# Shaping a nanobody against a HigA antitoxin

The target is a bacterial HigA family addiction module antidote protein, the antitoxin of a toxin–antitoxin pair. The site in question is mostly helical, with a few loop residues alongside. Facing it is a nanobody (VHH) of 120 residues, which uses its three variable loops, CDR1 to CDR3, and part of its framework.

Target sequence: MTRANAKTATALPAIHPGEILSVEFLAPLGMSARALAHEINVTPARVSDIIAGRRGVTADTALRLGRYFGTSAEVWLNLQANYDLVTTSAELADVIDEITPRAA

Starting nanobody sequence: EVQLLESGGGEVQPGGSLRLSCAASGFTVSDNLMSWYRQAPGKQREWVSVIFRKGYAYYAESVKGRFTISRDNAKNTLYLQMSSLRAEDTAVYYCAKFTLTPQRPPGMYWGQGTLVTVKP

Folding the sequences together gives this model.
Amino acid sequence: MTRANAKTATALPAIHPGEILSVEFLAPLGMSARALAHEINVTPARVSDIIAGRRGVTADTALRLGRYFGTSAEVWLNLQANYDLVTTSAELADVIDEITPRAA
Amino acid sequence: EVQLLESGGGEVQPGGSLRLSCAASGFTVSDNLMSWYRQAPGKQREWVSVIFRKGYAYYAESVKGRFTISRDNAKNTLYLQMSSLRAEDTAVYYCAKFTLTPQRPPGMYWGQGTLVTVKP
């Protein structure tokens, strides 16, 4: 029996946490990446790489951002997890579809 | 003055639905990051959902697929549509506005909360 080609039912937007940080937080505050880095005690390179989409948000960074902006760290981690899931699902769709679910 | 007034809580059977409202004054809902949090008895307040200014919505894993955050700009109101409710959803639900102005310290304004009870 040939396995049917199952697609991900709905594609979610792959919005990097760095875009959210830039557009939703820094821009309204008129705050530079360098200024944020200073406030949360990390290198400017870390913040600029996150904004550019070159670096993800780790638990370390999520805790710092959550403390500084007054959000929970979970907001940042959820953004990162959603981005990773959407982008990885697109890359691995055929591989994942070959896995047989356990005991349904 | 910033005010957030939640309503729509109540008792509901498992599998039921409720729509929570958060009437806002002193600011424009669509110009702000808005979120819902909840607190069950004896537990820490936990994040439920957020809607960003551009309209992107994100959800805690425990509610994803069952809850929908939305806003009505004409009424300046934030909503949480809850469906497929379970006993573990019993909590006081809070509307929250995140402070994003250069003249204020970062933080959250909270409403008074509305109680949701899911009965057996």

Numbering runs sequentially along each chain and follows no antibody scheme. All structures and outcomes here come from computation, and none from experiment. Each variant adds one edit to the running best, initially the starting nanobody, and is ranked against it.

## CDR1 and CDR2 around the target's Glu24

Take p.Leu33Ile, in CDR1, where the binder's leucine rests against the target's Phe25. Does moving a methyl branch do anything to predicted binding at all? Yes, it strengthens it greatly in the model, and this variant becomes the running best.

Ile33 keeps Phe25 and also reaches the target's Glu24, while the binder's Phe52 gains its own contact with Phe25. Isoleucine matches leucine in size but branches closer to the backbone, so the gain probably comes from a shape that lets neighbouring side chains settle against the helix.

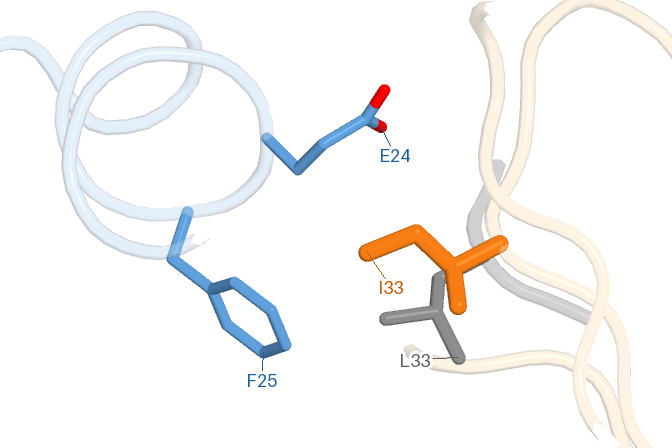
The p.Leu33Ile edit is shown with the old side chain in gray, the new one in orange, and the target's Glu24 and Phe25 in blue. The close-ups each come from a single predicted structure, whose polar contacts are dashed; the discussion ignores those that don't recur across predictions.

In CDR2, p.Tyr56Leu replaces a ring that touches the target's Ile15 and Ile20. Is this variant a predicted upgrade or a downgrade? A downgrade, so tyrosine stays. Leu56 still meets Ile15 but loses Ile20. Leucine is chemically suited to such nonpolar partners, yet it seems to lack the reach to span them.

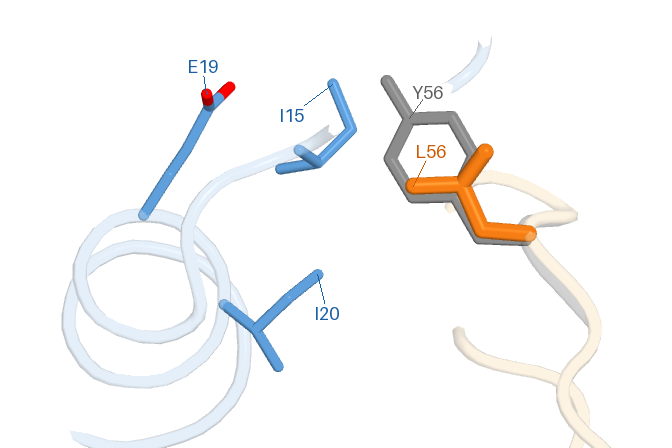
The p.Tyr56Leu edit appears beside the target's Ile15, Glu19 and Ile20.

The binder's Arg53 forms a salt bridge with the target's Glu24, lies against Glu24 and Pro28, and hydrogen-bonds to the backbone of Val23. Its own backbone also bonds to Glu24. Can p.Arg53Lys be regarded as beneficial for engaging the target? No, it is predicted to be detrimental, and it is set aside.

Lys53 keeps the backbone bond and the packing with Glu24, but the salt bridge and the Val23 and Pro28 contacts disappear. Positive charge alone appears insufficient: arginine's longer side chain ends in a flat group that can donate hydrogen bonds in several directions.

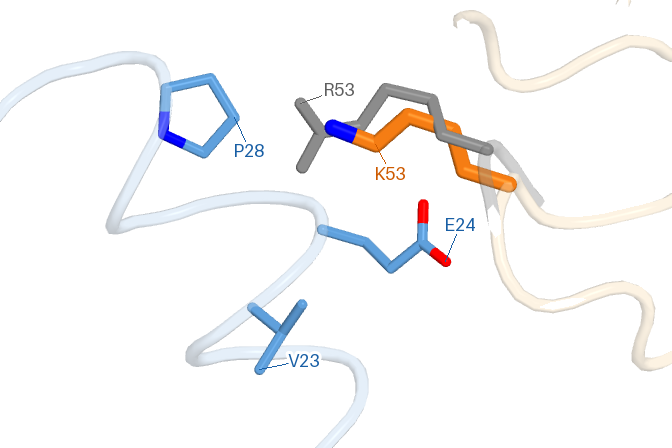
The target's Val23, Glu24 and Pro28 are drawn around p.Arg53Lys.

## Side chains facing the target's Phe25 and Phe69

In CDR3, the binder's Pro106 leans on the target's Phe69. Is the p.Pro106Asn variant expected to bind more tightly than the running best? No, computed binding is essentially unchanged, and proline remains.

Asn106 touches the target's Tyr68 and Phe69 and hydrogen-bonds to the Tyr68 backbone, and the binder's Pro105 also meets Tyr68. However, the binder's Phe98 and Pro102 lose the target's Phe69 and Leu29, respectively. The gains and losses plausibly cancel, so a new hydrogen bond needs to be judged along with its surroundings.

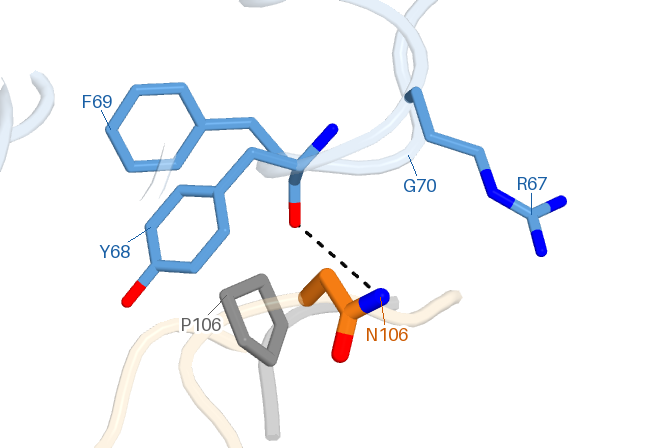
The p.Pro106Asn edit is shown with the target's Arg67, Tyr68, Phe69 and Gly70.

The binder's Phe52, in CDR2, sits among the target's Ile20, Glu24, Phe25 and Leu79. Would p.Phe52Leu help or hurt the interaction? It is predicted to hurt badly, and phenylalanine is kept.

The variant cannot be placed reliably on the target, so its contacts are unknown. A reasonable inference is that the broad ring ties these helical residues together in a way the smaller leucine cannot.

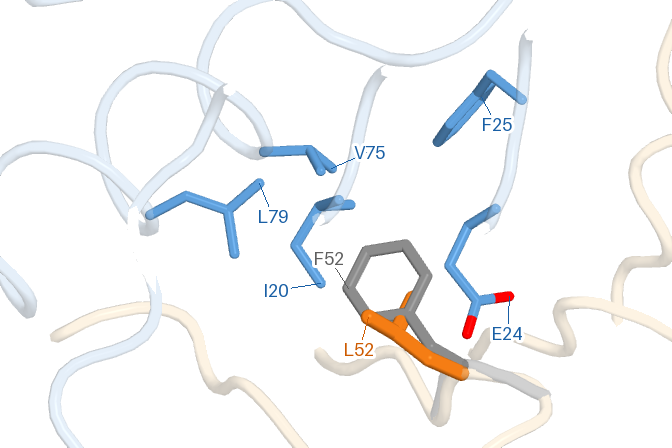
The p.Phe52Leu variant is laid onto the earlier design's pose, with the target's Ile20, Glu24, Phe25, Val75 and Leu79.

Another binder ring, Phe98 in CDR3, contacts the target's Phe25 and Phe69 and the loop residues Gly70 and Thr71. Does p.Phe98Ile make any difference to modelled binding? Yes, it strengthens it by a wide margin. The running best now carries Ile33 and Ile98.

Ile98 retains both phenylalanine contacts and gives up the loop, where the binder's Met108 now meets Gly70. The ring may have crowded this spot, whereas a compact hydrophobic side chain could fit more comfortably. Touching more residues need not mean fitting better.

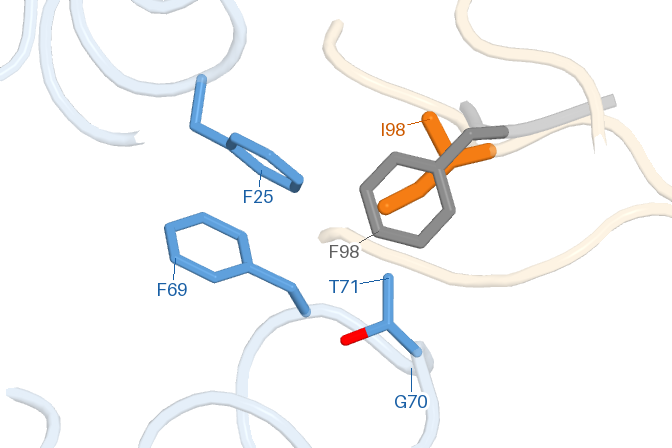
The p.Phe98Ile edit appears with the target's Phe25, Phe69, Gly70 and Thr71.

## The fringes of CDR3 and CDR2

The binder's Gly107 only grazes the target's Phe69. For binding, is the p.Gly107Val variant a step up or a step down? A predicted step down, so glycine stays.

Val107 finds no lasting partner on the target, and the binder's Leu100 loses its contact with Phe69. Glycine permits backbone angles that valine disfavors, so the edit may disturb the shape of CDR3.

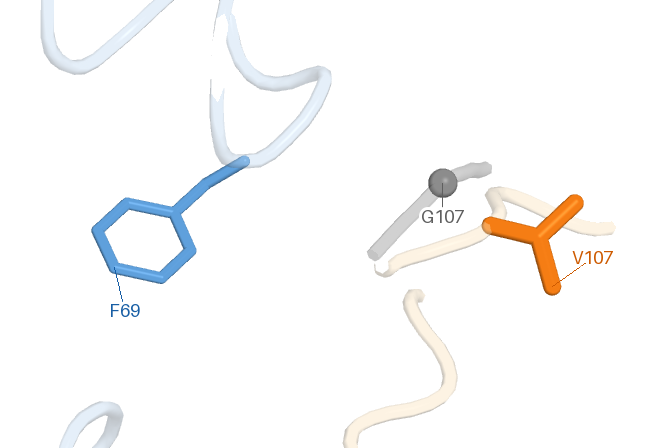
The target's Phe69 is drawn beside p.Gly107Val.

In CDR2, Ala57 has no consistent contact with the target. Can the added bulk of p.Ala57Ile be counted as beneficial? No, it is inconsequential in the prediction and is not carried forward. Ile57 brushes the target's Ala4, and the binder's Tyr56 picks up the target's Ile20, but these additions are apparently too modest to matter.

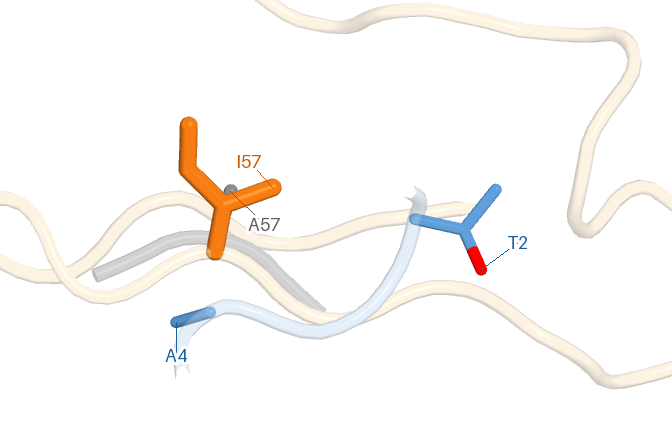
The p.Ala57Ile edit is shown near the target's Thr2 and Ala4.

The binder's Gln103, in CDR3, likewise has no settled partner on the target. Does the p.Gln103Gly variant hold on more tightly than the running best in the model? No, predicted binding is about the same, and glutamine remains.

Gly103 skims the target's Leu29, and the binder's Leu100 gains the target's Pro28. Since removing the whole side chain has so little effect, it probably contributes little to the interface.

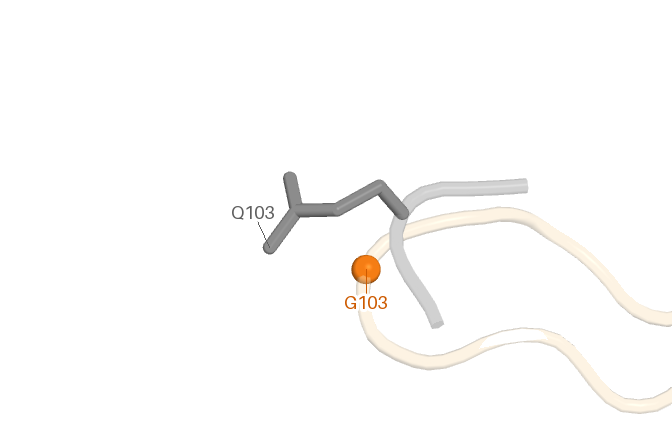
The p.Gln103Gly edit is shown with no target residue near enough to draw.

Nearby, the binder's Thr101 makes glancing contact with the target's Leu29. Would the negative charge of p.Thr101Glu help or hurt? Neither, really, by the computation, so the running best stands. Glu101 makes the same faint contact, which suggests that its charge is neither paired nor buried at the interface.

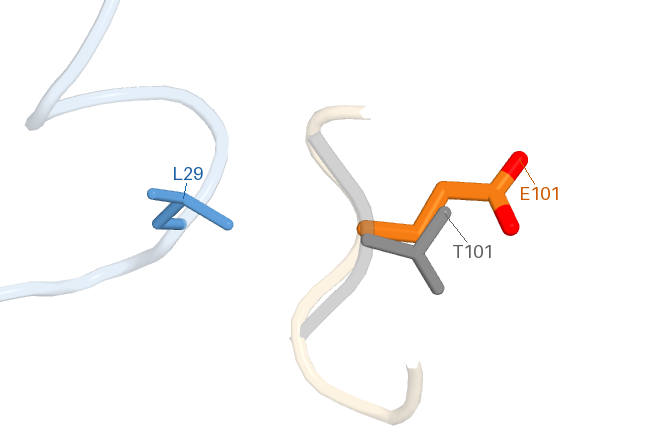
The p.Thr101Glu edit appears beside the target's Leu29.

## Backbone and rings along CDR2

The binder's Tyr59 hydrogen-bonds through its backbone to the target's Asn78. Does p.Tyr59Leu do anything to binding? Not really; it is predicted to be neutral and is not adopted. Leu59 makes the same bond, as one might expect of an interaction that uses main-chain atoms.

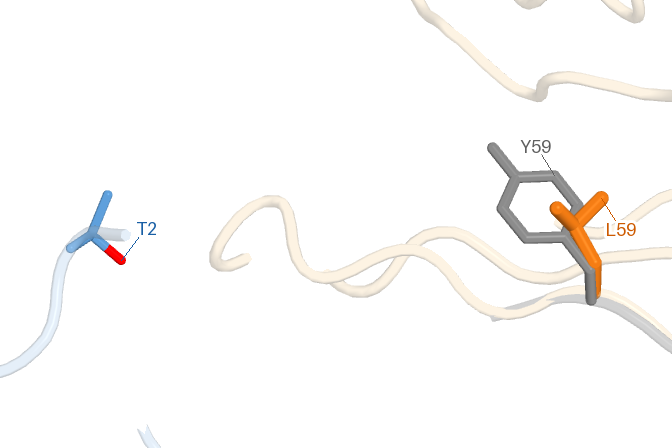
The p.Tyr59Leu edit is drawn with the target's Thr2.

With Tyr59 and its backbone bond to Asn78 still in place, consider p.Tyr59His. Is a smaller, more polar ring an upgrade or a downgrade? Neither; the model sees a sideways move, and tyrosine stays. His59 also preserves the bond. With tyrosine, leucine and histidine ranking alike, the backbone seems to do the work here.

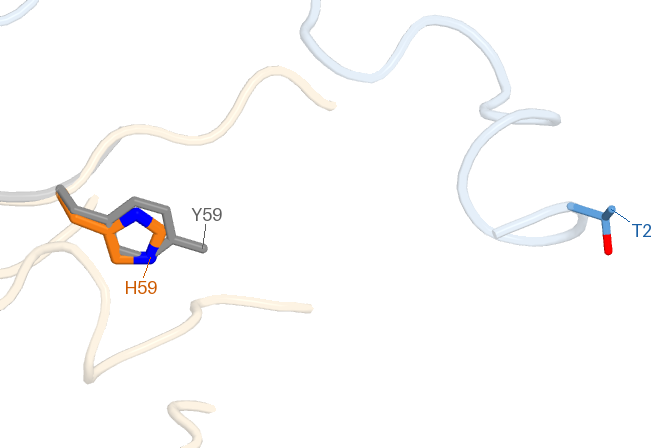
The target's Thr2 is shown alongside p.Tyr59His.

Next door, the binder's Tyr58 lies against the target's Leu79 and Asn82. Can removing its hydroxyl with p.Tyr58Phe be regarded as beneficial? No, the computed effect is inconsequential, and the edit is left out. Phe58 keeps both partners, suggesting that the ring supplies the contact and the hydroxyl is dispensable.

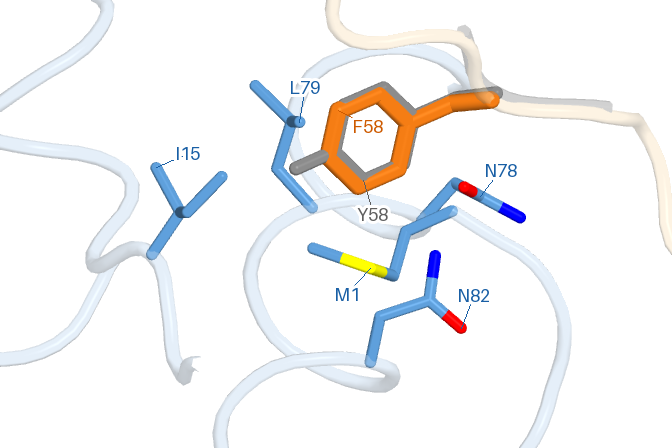
The p.Tyr58Phe edit appears with the target's Met1, Ile15, Asn78, Leu79 and Asn82.

The binder's Gly55 makes no sustained contact with the target. Should we expect the p.Gly55Thr variant to bind more tightly than the running best? No; predicted binding is weaker, and glycine is retained.

Thr55 makes no sustained contact either, so the contacts do not explain the result. One possibility is that CDR2 needs glycine's flexibility to turn here.

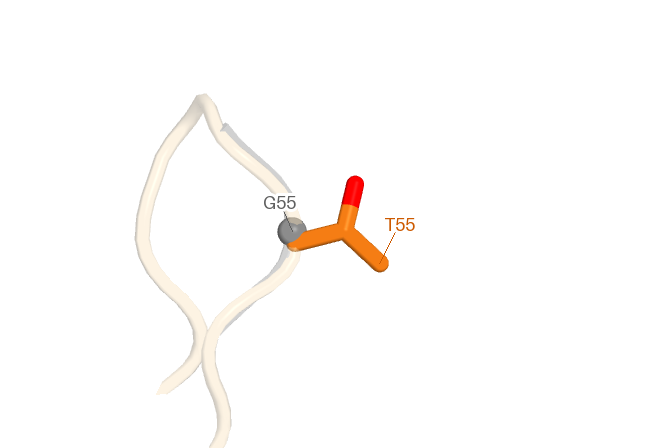
The p.Gly55Thr edit is shown without target residues, none being close enough to draw.

## The three loops along the target's Glu24 to Leu29

Back in CDR1, the binder's Ile33 rests on the target's Glu24 and Phe25. Would p.Ile33Thr help or hurt the modelled interaction? It would hurt, so isoleucine stays.

Thr33 loses Phe25 and only brushes Glu24. Threonine branches near the backbone as isoleucine does, but is smaller and more polar. Taken together with leucine, it suggests that this position needs both that branching and enough hydrophobic bulk.

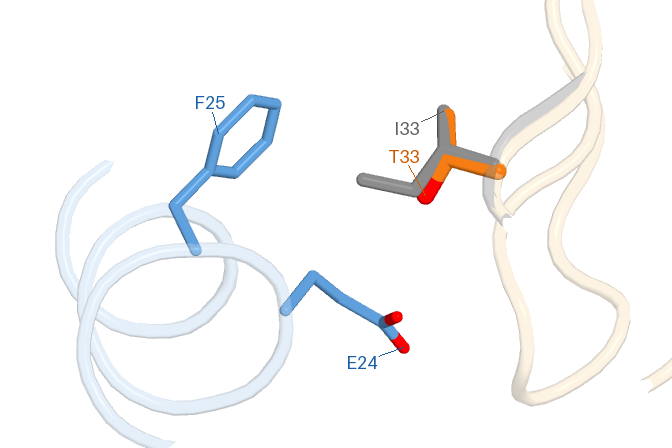
The target's Glu24 and Phe25 are drawn beside p.Ile33Thr.

In CDR2, p.Arg53Tyr puts an aromatic ring in place of the arginine that engages the target's Val23, Glu24 and Pro28. Does this change predicted binding at all? Yes, it weakens it sharply, and arginine is kept.

The nanobody adopts a different pose, with Tyr53 against the target's Val75. Neither lysine's charge nor tyrosine's flat shape reproduces arginine's network, which probably helps fix the binder's orientation.

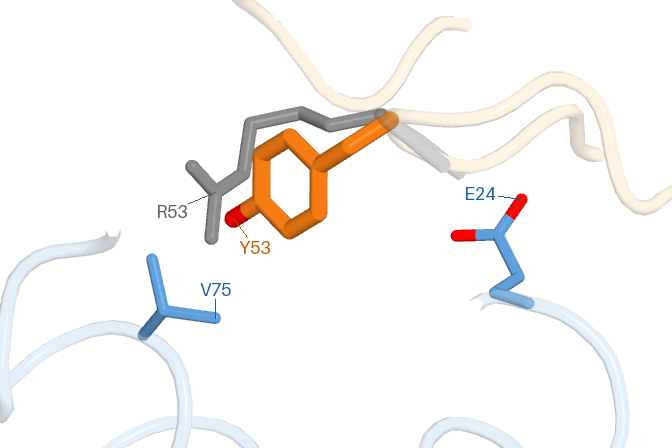
For p.Arg53Tyr, the old binder is laid onto the new pose, with the target's Glu24 and Val75 drawn.

In CDR3, the binder's Leu100 nestles among the target's Phe25, Leu29 and Phe69. Is the p.Leu100Pro variant an upgrade or a downgrade for binding? A large predicted downgrade, and leucine remains.

Pro100 keeps only Leu29. Elsewhere, the binder's Ile98 loses Phe25, its Pro102 loses Leu29, and its framework Tyr37 loses a hydrogen bond to the backbone of the target's Ser72. Proline's short reach and constrained backbone probably both leave the hydrophobic patch poorly covered and shift the surrounding interface.

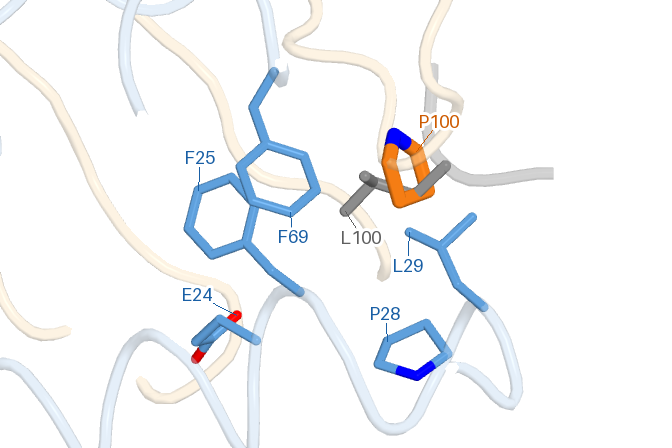
The p.Leu100Pro edit is shown with the target's Glu24, Phe25, Pro28, Leu29 and Phe69.

## The interface as a whole

The best design of the series carries p.Leu33Ile and p.Phe98Ile. It ranks far above the start, and its interface is predicted with confidence.

Its sequence: EVQLLESGGGEVQPGGSLRLSCAASGFTVSDNIMSWYRQAPGKQREWVSVIFRKGYAYYAESVKGRFTISRDNAKNTLYLQMSSLRAEDTAVYYCAKITLTPQRPPGMYWGQGTLVTVKP

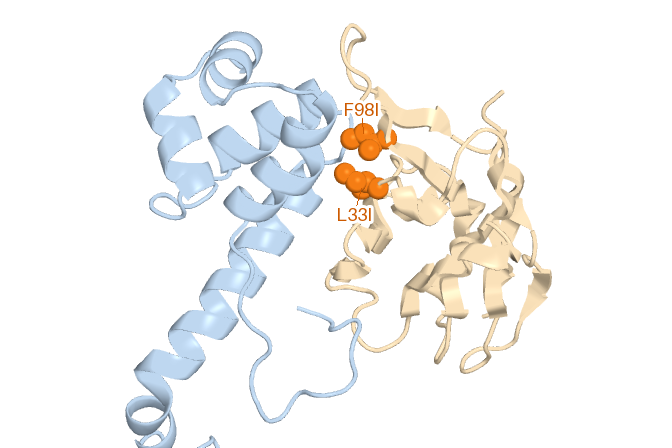
The whole final complex shows the target in pale blue and the binder in pale orange, with side chains that differ from the start as orange spheres.

What, then, does this target want from a binder? The predictions favor closely fitted hydrophobic side chains around the target's Phe25 and Phe69: isoleucine at binder positions 33 and 98, phenylalanine at 52 and leucine at 100. They also favor arginine at 53, paired with the target's Glu24, and tyrosine over leucine at 56. Framework residues support this core in the model, with the binder's Trp47 against the target's Ser72, Glu74, Val75 and Asn78, and its Tyr37 and Lys64 bonding to Ser72 and Asn82, although no variant tests them.

Binder positions 57, 58, 59, 101, 103 and 106 tolerate the edits tried, without a predicted gain. The predictions argue against shrinking the binder's Phe52, trading Arg53 for lysine or tyrosine, putting a small polar residue at 33 or proline at 100, and giving Gly55 or Gly107 a branched side chain. Above all, they favor choosing shape position by position, since even beside the same target Phe25, position 52 does better with a ring and position 98 without one.